Interviewer: The target is the putative SOS response-associated peptidase YedK from Azonexus fungiphilus, possibly just one domain of it: MCHSFELKASASLLLRHCPGLPLAAGERIRREQIVPGDQALVVAGGSGWLARWGLVGSFLERAPRQPPLCLDTEGLAERPFYGRLLRHNRCLVPASALAVGGWRLSHRRGRLLWLAGVCDRHADAGPTCALLTVATNVTVDARIPLILHDDEAAAWLAAGWAPAAGELAELCQPAARPALHAEARCNPGRLPQLAFDFA

The starting design is a 76-residue minibinder: MTLEEAKKLLTPEQAKQLDELVEKLKEAYGDKKSDEPLSDESNKKINDIMEELYVFLQSLPKEVSKKVSDIVMESN

A model of the two together, with the target as the first chain:
Amino acid sequence: MCHSFELKASASLLLRHCPGLPLAAGERIRREQIVPGDQALVVAGGSGWLARWGLVGSFLERAPRQPPLCLDTEGLAERPFYGRLLRHNRCLVPASALAVGGWRLSHRRGRLLWLAGVCDRHADAGPTCALLTVATNVTVDARIPLILHDDEAAAWLAAGWAPAAGELAELCQPAARPALHAEARCNPGRLPQLAFDFA
Amino acid sequence: MTLEEAKKLLTPEQAKQLDELVEKLKEAYGDKKSDEPLSDESNKKINDIMEELYVFLQSLPKEVSKKVSDIVMESN
């Protein structure tokens, strides 16, 4: 399961993919670690905004204790609520790398990773999102976010288009996904907390 | 409003379904605290239960749905 990702990109690169983003051309985005509950950049409808990672449906009076972060794609299109989000509320989340287990995954050619997601707006929580996830052969037990090629990303956001269950299943085939570079995450030993009590 | 008071606004079938959803959430959260990460298996169960909850809430009158939602989230 992906529990964090990073976004390190120039505004120019992001604007090339989505000109409507509210970014200055000379700006650089340096988000080293985006974790659950953080604001993530989302893209839909030729625009972008910040949405909290942790989906809160508009029917709830308050946020659930653990808002959905990742939704498995298997059978998702047939779900009454989540399937509605797939039909009407698709978004993309750009990332430069994913943290999955002990691995940092990035695009083999250094391009952005376009993560497929869904979003909703809640009266109190504001914009929120969840990522879609697929099974992968990169690690034995890992699921990773669904990563789209540029042409798939454009189709994902197209007005009036919604993937049927078969189309979603085709997007989720591992062999059709962008090639990734995997490197072991260096976990420099965190020194033990120096909090021994002295009697 | 208590869960028992909210159930008076529901049919017997709806009240039974609400009880089942609350119990499923309690089982899926287990003894974990609100700031403690859940396993991937528990997160998947929570996601499935949330879908069931959204469908259930959509079947209720809007004002009843709000009260039921608040109670379920407060108790979990």

Where do they meet?

Designer: Every structure and change in binding here is computed, not measured. The binder's third helix lies against the target's Pro68, Leu71 and Arg79 to Tyr82. The loop before that helix meets the target's Arg65 and Gln66, and the fourth helix faces its Glu61 to Pro64. Each variant builds on the best design so far, the reference.

Interviewer: I need a binder at least as good as the reference. Does K33D+N47H+S69H+D70K clear that bar?

Designer: No, it is predicted to fall short. The binder's Asn47 rests against the target's Pro68 and Leu71 and hydrogen-bonds with Cys70 and Tyr82; histidine keeps only Pro68. Asp33 loses a backbone bond to the target's Arg65, and Lys70 the salt bridge to Arg62. His69 gains contacts, but the pose shifts, and no single change can be blamed.

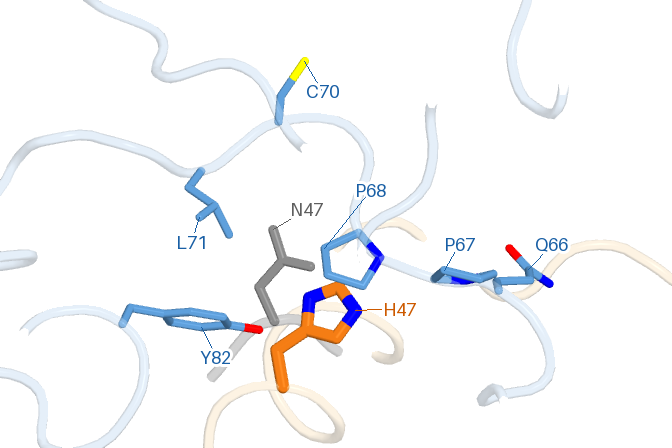
N47H near the target's Pro68, Cys70, Leu71 and Tyr82, with the old side chain gray, the new one orange and target residues blue. Only one of the repeated predictions is pictured each time, with dashes for its possible hydrogen bonds; the text follows the consensus of the predictions, so the two can differ.

Interviewer: Is S34E a help, a hindrance or neither?

Designer: Neither, in the model. Glutamate in this binder loop still touches the target's Arg65 but forms no salt bridge, and the backbone bond to Gln66 goes. Ser34 stays.

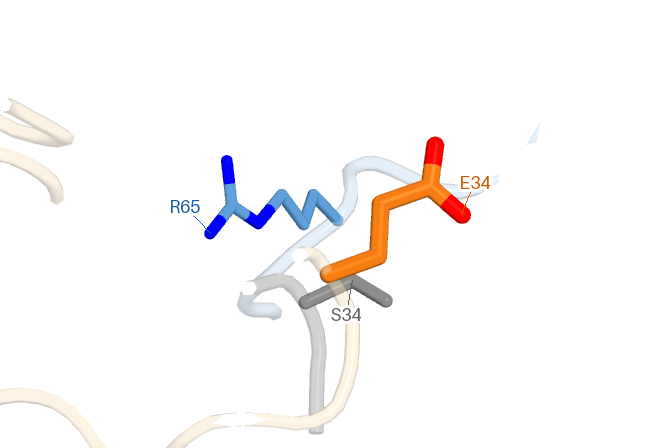
S34E beside the target's Arg65.

Interviewer: Is the interaction likely to be reinforced by Y29F+I46L+E51Y+E74F?

Designer: No, it is predicted to be badly undermined, with no reliable pose. The binder's Glu51 had lain along the target's Arg79 to Tyr82, bonding to the backbone, and a bulky tyrosine may not fit there. But Tyr29, beside the target's Arg65 and Gln66, also loses its hydroxyl, and two marginal contacts change, so the cause is uncertain.

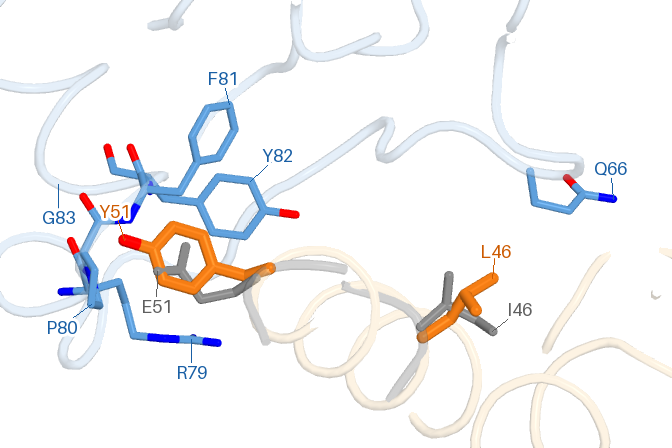
E51Y and I46L laid onto the earlier pose, near the target's Gln66 and Arg79 to Gly83.

Interviewer: Does E36N sacrifice binding strength?

Designer: No, predicted strength improves, and this becomes the reference. Oddly, the binder's loop loses contacts, including residue 36's backbone bond to the target's Gln66. Meanwhile the binder's Asp40 gains hydrogen bonds to the backbone of the target's Met1 and Arg143, so the benefit may be indirect.

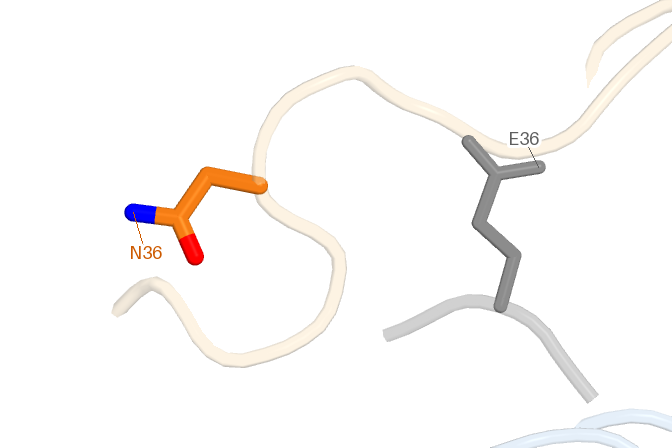
E36N, with the old binder laid onto the new pose and no target residue close enough to draw.

Interviewer: Would I71V disrupt binding?

Designer: No, modelled binding looks undisturbed. Neither side chain at this fourth-helix position makes steady contact with the target, and the reference stands.

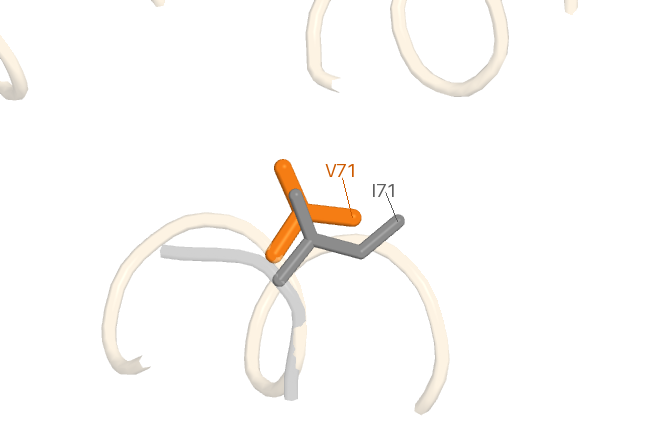
I71V, with no target residue close enough to draw.

Interviewer: Does L21I+E51N+M73I reduce binding?

Designer: No, it increases predicted binding, and all three carry forward. The shorter, neutral Asn51 keeps contact with the target's Arg79 and Tyr82 and a bond to Phe81's backbone. Ile73 adds the target's Leu60 to methionine's Arg62 and Pro64, a plausible hydrophobic fit. Ile21 makes no steady contact. The binder's loop also gains backbone bonds, while Asp40 lets go of the target's Arg143. The credit can't be divided.

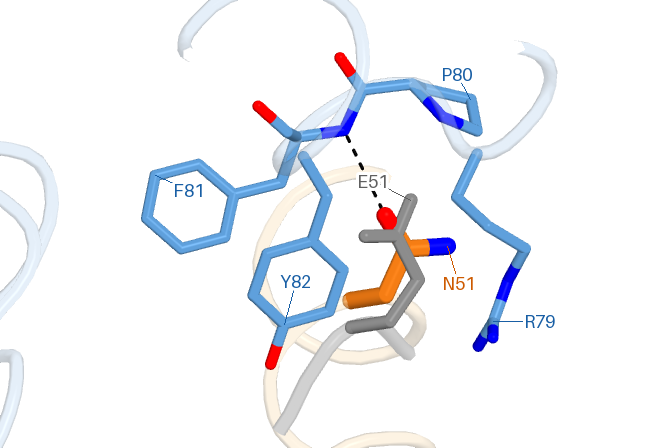
E51N against the target's Arg79, Pro80, Phe81 and Tyr82.

Interviewer: Does N36E+N43Q+K45R+I71V at least match that reference?

Designer: Yes, it is predicted to surpass it, and takes its place. On the third helix, the longer Gln43 settles against the target's Met1, which asparagine only grazed. Residue 36 returns to glutamate, keeping its backbone bond to the target's Gln66, so asparagine isn't essential there. Arg45 and Val71 make no steady contact. Gln43 is a plausible contributor, but it isn't isolated.

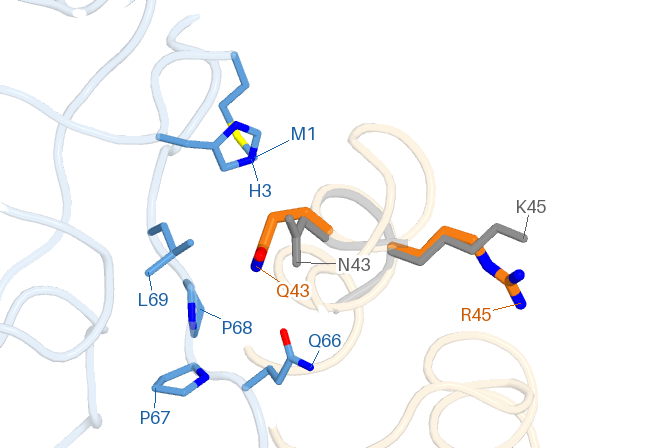
N43Q and K45R, with the target's Met1, His3 and Gln66 to Leu69.

Interviewer: What's your verdict on S34Q+I46V+I73M?

Designer: About even, as computed, so the reference stays. Gln34 keeps serine's contacts with the target's Arg65 and Gln66, and Val46 remains marginal. Met73 reaches the same target residues as isoleucine, Leu60, Arg62 and Pro64, suggesting either hydrophobic side chain serves.

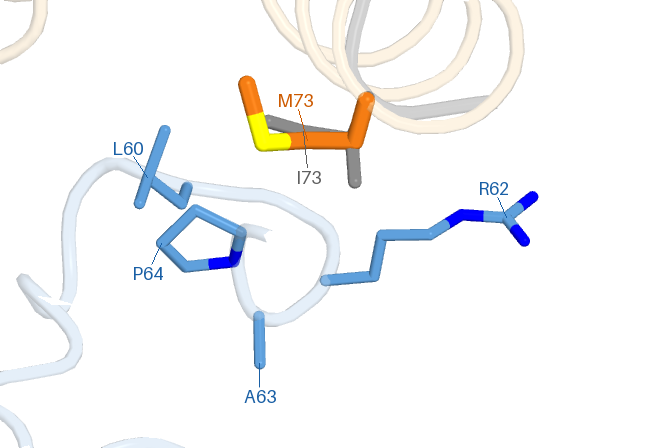
I73M beside the target's Leu60, Arg62, Ala63 and Pro64.

Interviewer: Is E74R likely to reinforce the interaction?

Designer: No, it is expected to leave it much as is. The binder's Glu74 forms a salt bridge with the target's Arg62; arginine puts a like charge there yet stays in contact. That bridge apparently contributes little, though Glu74 is retained.

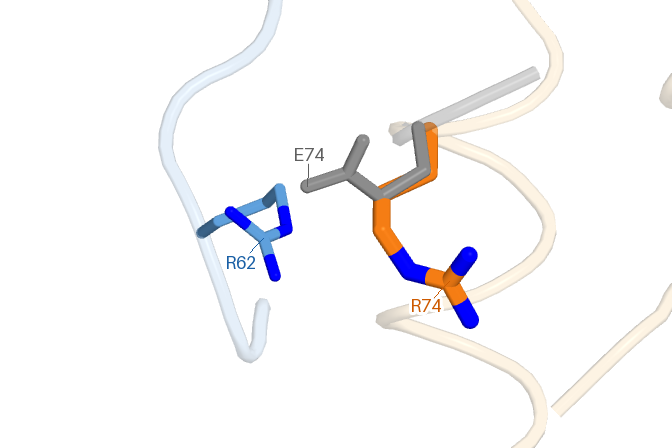
E74R next to the target's Arg62.

Interviewer: Does N51T+L57V+K66R+S69N cost strength?

Designer: Yes, a great deal of predicted strength, and the model can't place the binder with confidence. Branched threonine might miss Asn51's bond to the target's Phe81, and valine might not reach Phe59 as Leu57 does. The binder's Ser69, bonded to the target's Glu61 backbone, changes too, as does the peripheral Lys66. These are only suspects.

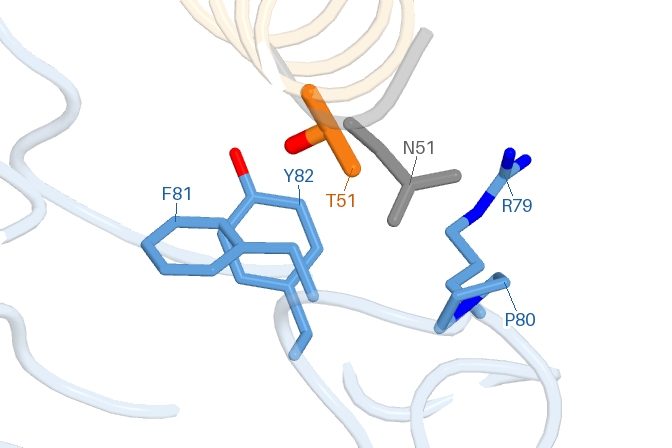
N51T laid onto the earlier pose, by the target's Arg79 to Tyr82.

Interviewer: Would I73W disrupt binding?

Designer: No, it looks undisturbed in the prediction. Tryptophan covers the target's Leu60, Arg62 and Pro64 and adds a hydrogen bond to Arg62's backbone. There seems to be room for bulk but no reward, so Ile73 stays.

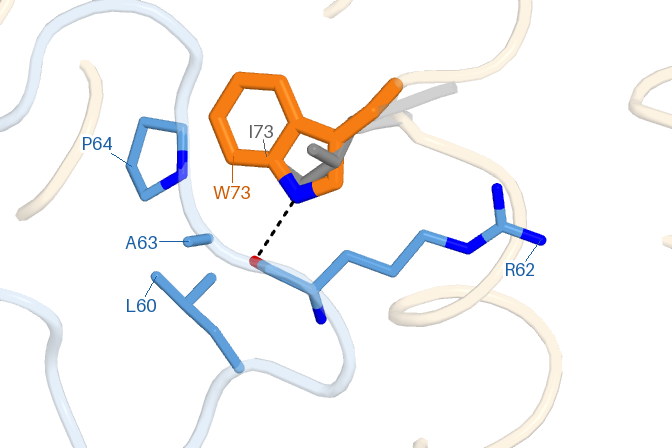
I73W against the target's Leu60, Arg62, Ala63 and Pro64.

Interviewer: Does Y29F+D48I+K66L+I73R reduce binding?

Designer: Yes, the predicted drop is large, and no dependable pose emerges. Isoleucine can't make Asp48's salt bridge to the target's Arg79, and Arg73 brings positive charge to a partly hydrophobic patch beside the target's Arg62. Either could hurt. Y29F also features in a second collapse, though never alone.

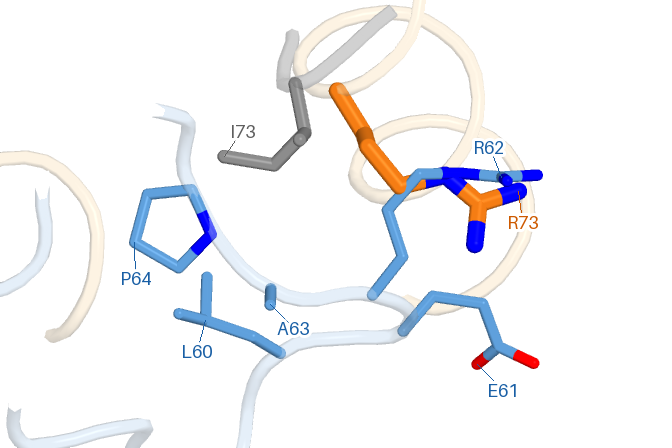
I73R laid onto the earlier pose, near the target's Leu60 to Pro64.

Interviewer: Does D70K by itself clear the bar?

Designer: Yes, it roughly matches the reference in the model, without replacing it. The binder's Asp70 touches the target's Glu61 and forms a salt bridge with Arg62. Lysine loses both interactions but lies against Arg62 despite the like charge, while the binder's Lys66 and Ser69 pick up contact with Glu61.

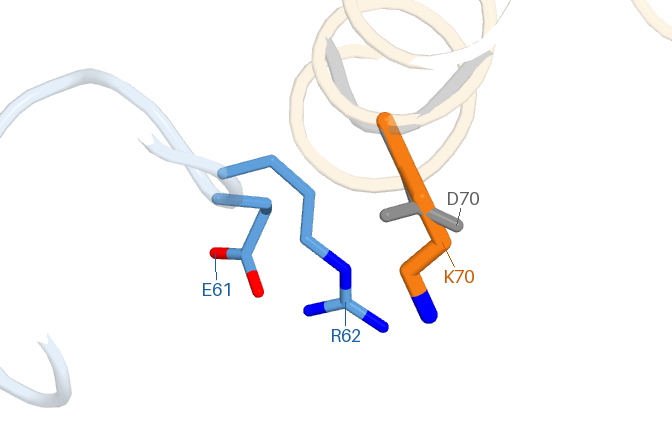
D70K beside the target's Glu61 and Arg62.

Interviewer: And D70S: help, hindrance or neither?

Designer: A predicted hindrance, so Asp70 stays. Serine only brushes the target's Glu61 and loses Arg62 altogether. Since lysine is tolerated, I infer that reaching Arg62 matters more here than carrying a negative charge.

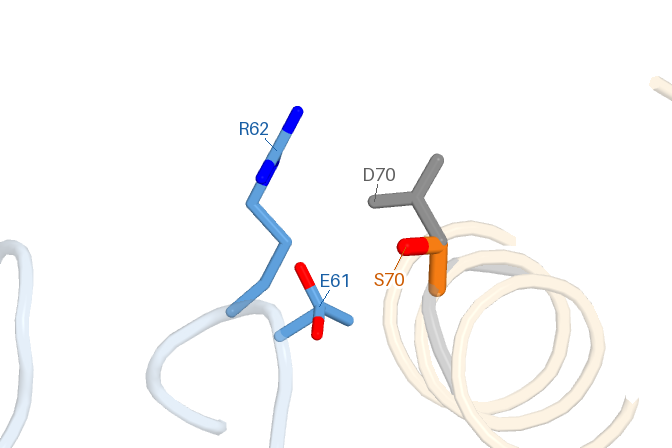
D70S beside the target's Glu61 and Arg62.

Interviewer: Might L38M+N47Y+E74Y reinforce the interaction?

Designer: No, the prediction has it weakened. Tyr47 keeps the target's Pro68, Leu71 and Tyr82 but trades a bond to Cys70's backbone for one to Asp72's. The binder's Lys44 loses its salt bridge to Asp72 and sits near the target's like-charged Arg79, and Met50 loses Pro68. The larger ring may disturb its neighbours, though that isn't isolated. Met38 still touches the target's Gln66, and Tyr74 touches Arg62 without a salt bridge.

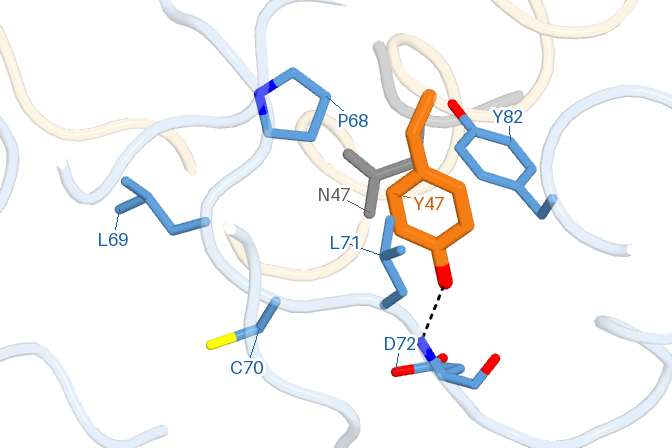
N47Y among the target's Pro68 to Asp72 and Tyr82.

Interviewer: Is strength sacrificed with S34W+N51Y+K66H+S69I?

Designer: Yes, heavily by the prediction, leaving no trustworthy pose. Tyrosine at binder position 51 again accompanies a collapse, consistent with crowding against the target's Arg79 to Tyr82. But Trp34 also adds bulk by the target's Arg65, and Ile69 has no hydroxyl to offer Glu61's backbone, so the cause stays open.

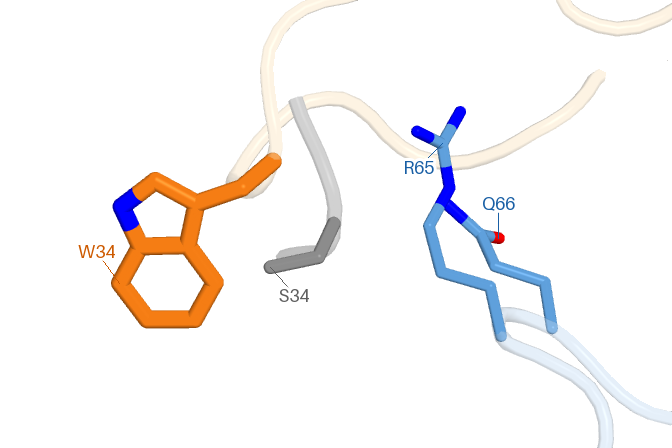
S34W laid onto the earlier pose, by the target's Arg65 and Gln66.

Interviewer: Would L38E+M50Q+S69T disrupt binding?

Designer: Yes, severely in the model, which finds no convincing arrangement. The binder's Met50 lies against the target's Pro64 and Pro68, and Leu38 against Gln66. Making both polar plausibly removes hydrophobic packing, although the added methyl of Thr69 could also contribute.

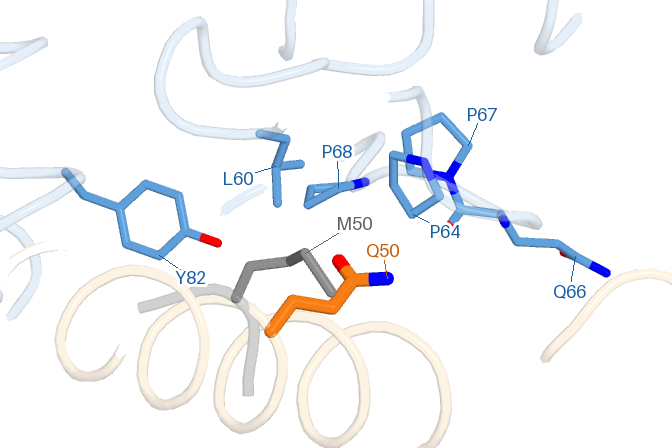
M50Q laid onto the earlier pose, near the target's Leu60, Pro64, Pro68 and Tyr82.

Interviewer: Which design comes out best overall?

Designer: The one carrying L21I+N43Q+K45R+E51N+I71V+M73I: MTLEEAKKLLTPEQAKQLDEIVEKLKEAYGDKKSDEPLSDESQKRINDIMNELYVFLQSLPKEVSKKVSDVVIESN

It is predicted to bind far better than the start, with a confidently modelled interface.

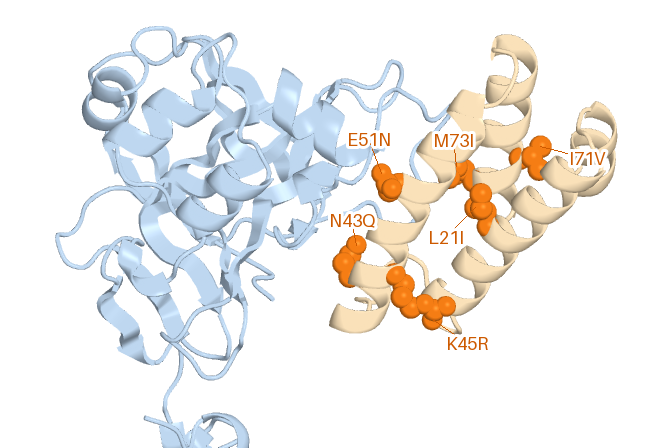
The final complex, with the target pale blue, the binder pale orange and side chains that differ from the start as orange spheres.

Interviewer: So what does this target want from a binder?

Designer: The predictions favor a third helix with compact polar side chains that bond to the target's backbone: Asn47 to Cys70, and Asn51 to Phe81. Around them, the binder's Met50 covers the target's prolines, and Leu53, Tyr54, Val55 and Leu57 cover the patch of Phe59, Pro80 and Phe81. The binder's Lys44 and Asp48 pair with the target's Asp72 and Arg79, and its Gln43 reaches Met1. Its Tyr29 and the following loop hold the target's Arg65 and Gln66.

On the fourth helix, they favor a hydrophobic residue at 73, Ser69 bonded to the target's Glu61, and a side chain at 70 that reaches Arg62. Charge at 70 or 74, reversed singly, matters little. The clearest thing to avoid is serine at 70. Rings at 47 or 51, polar replacements at 38 and 50, and replacing Tyr29 or Ser69 also look risky, though that evidence comes only from combined changes.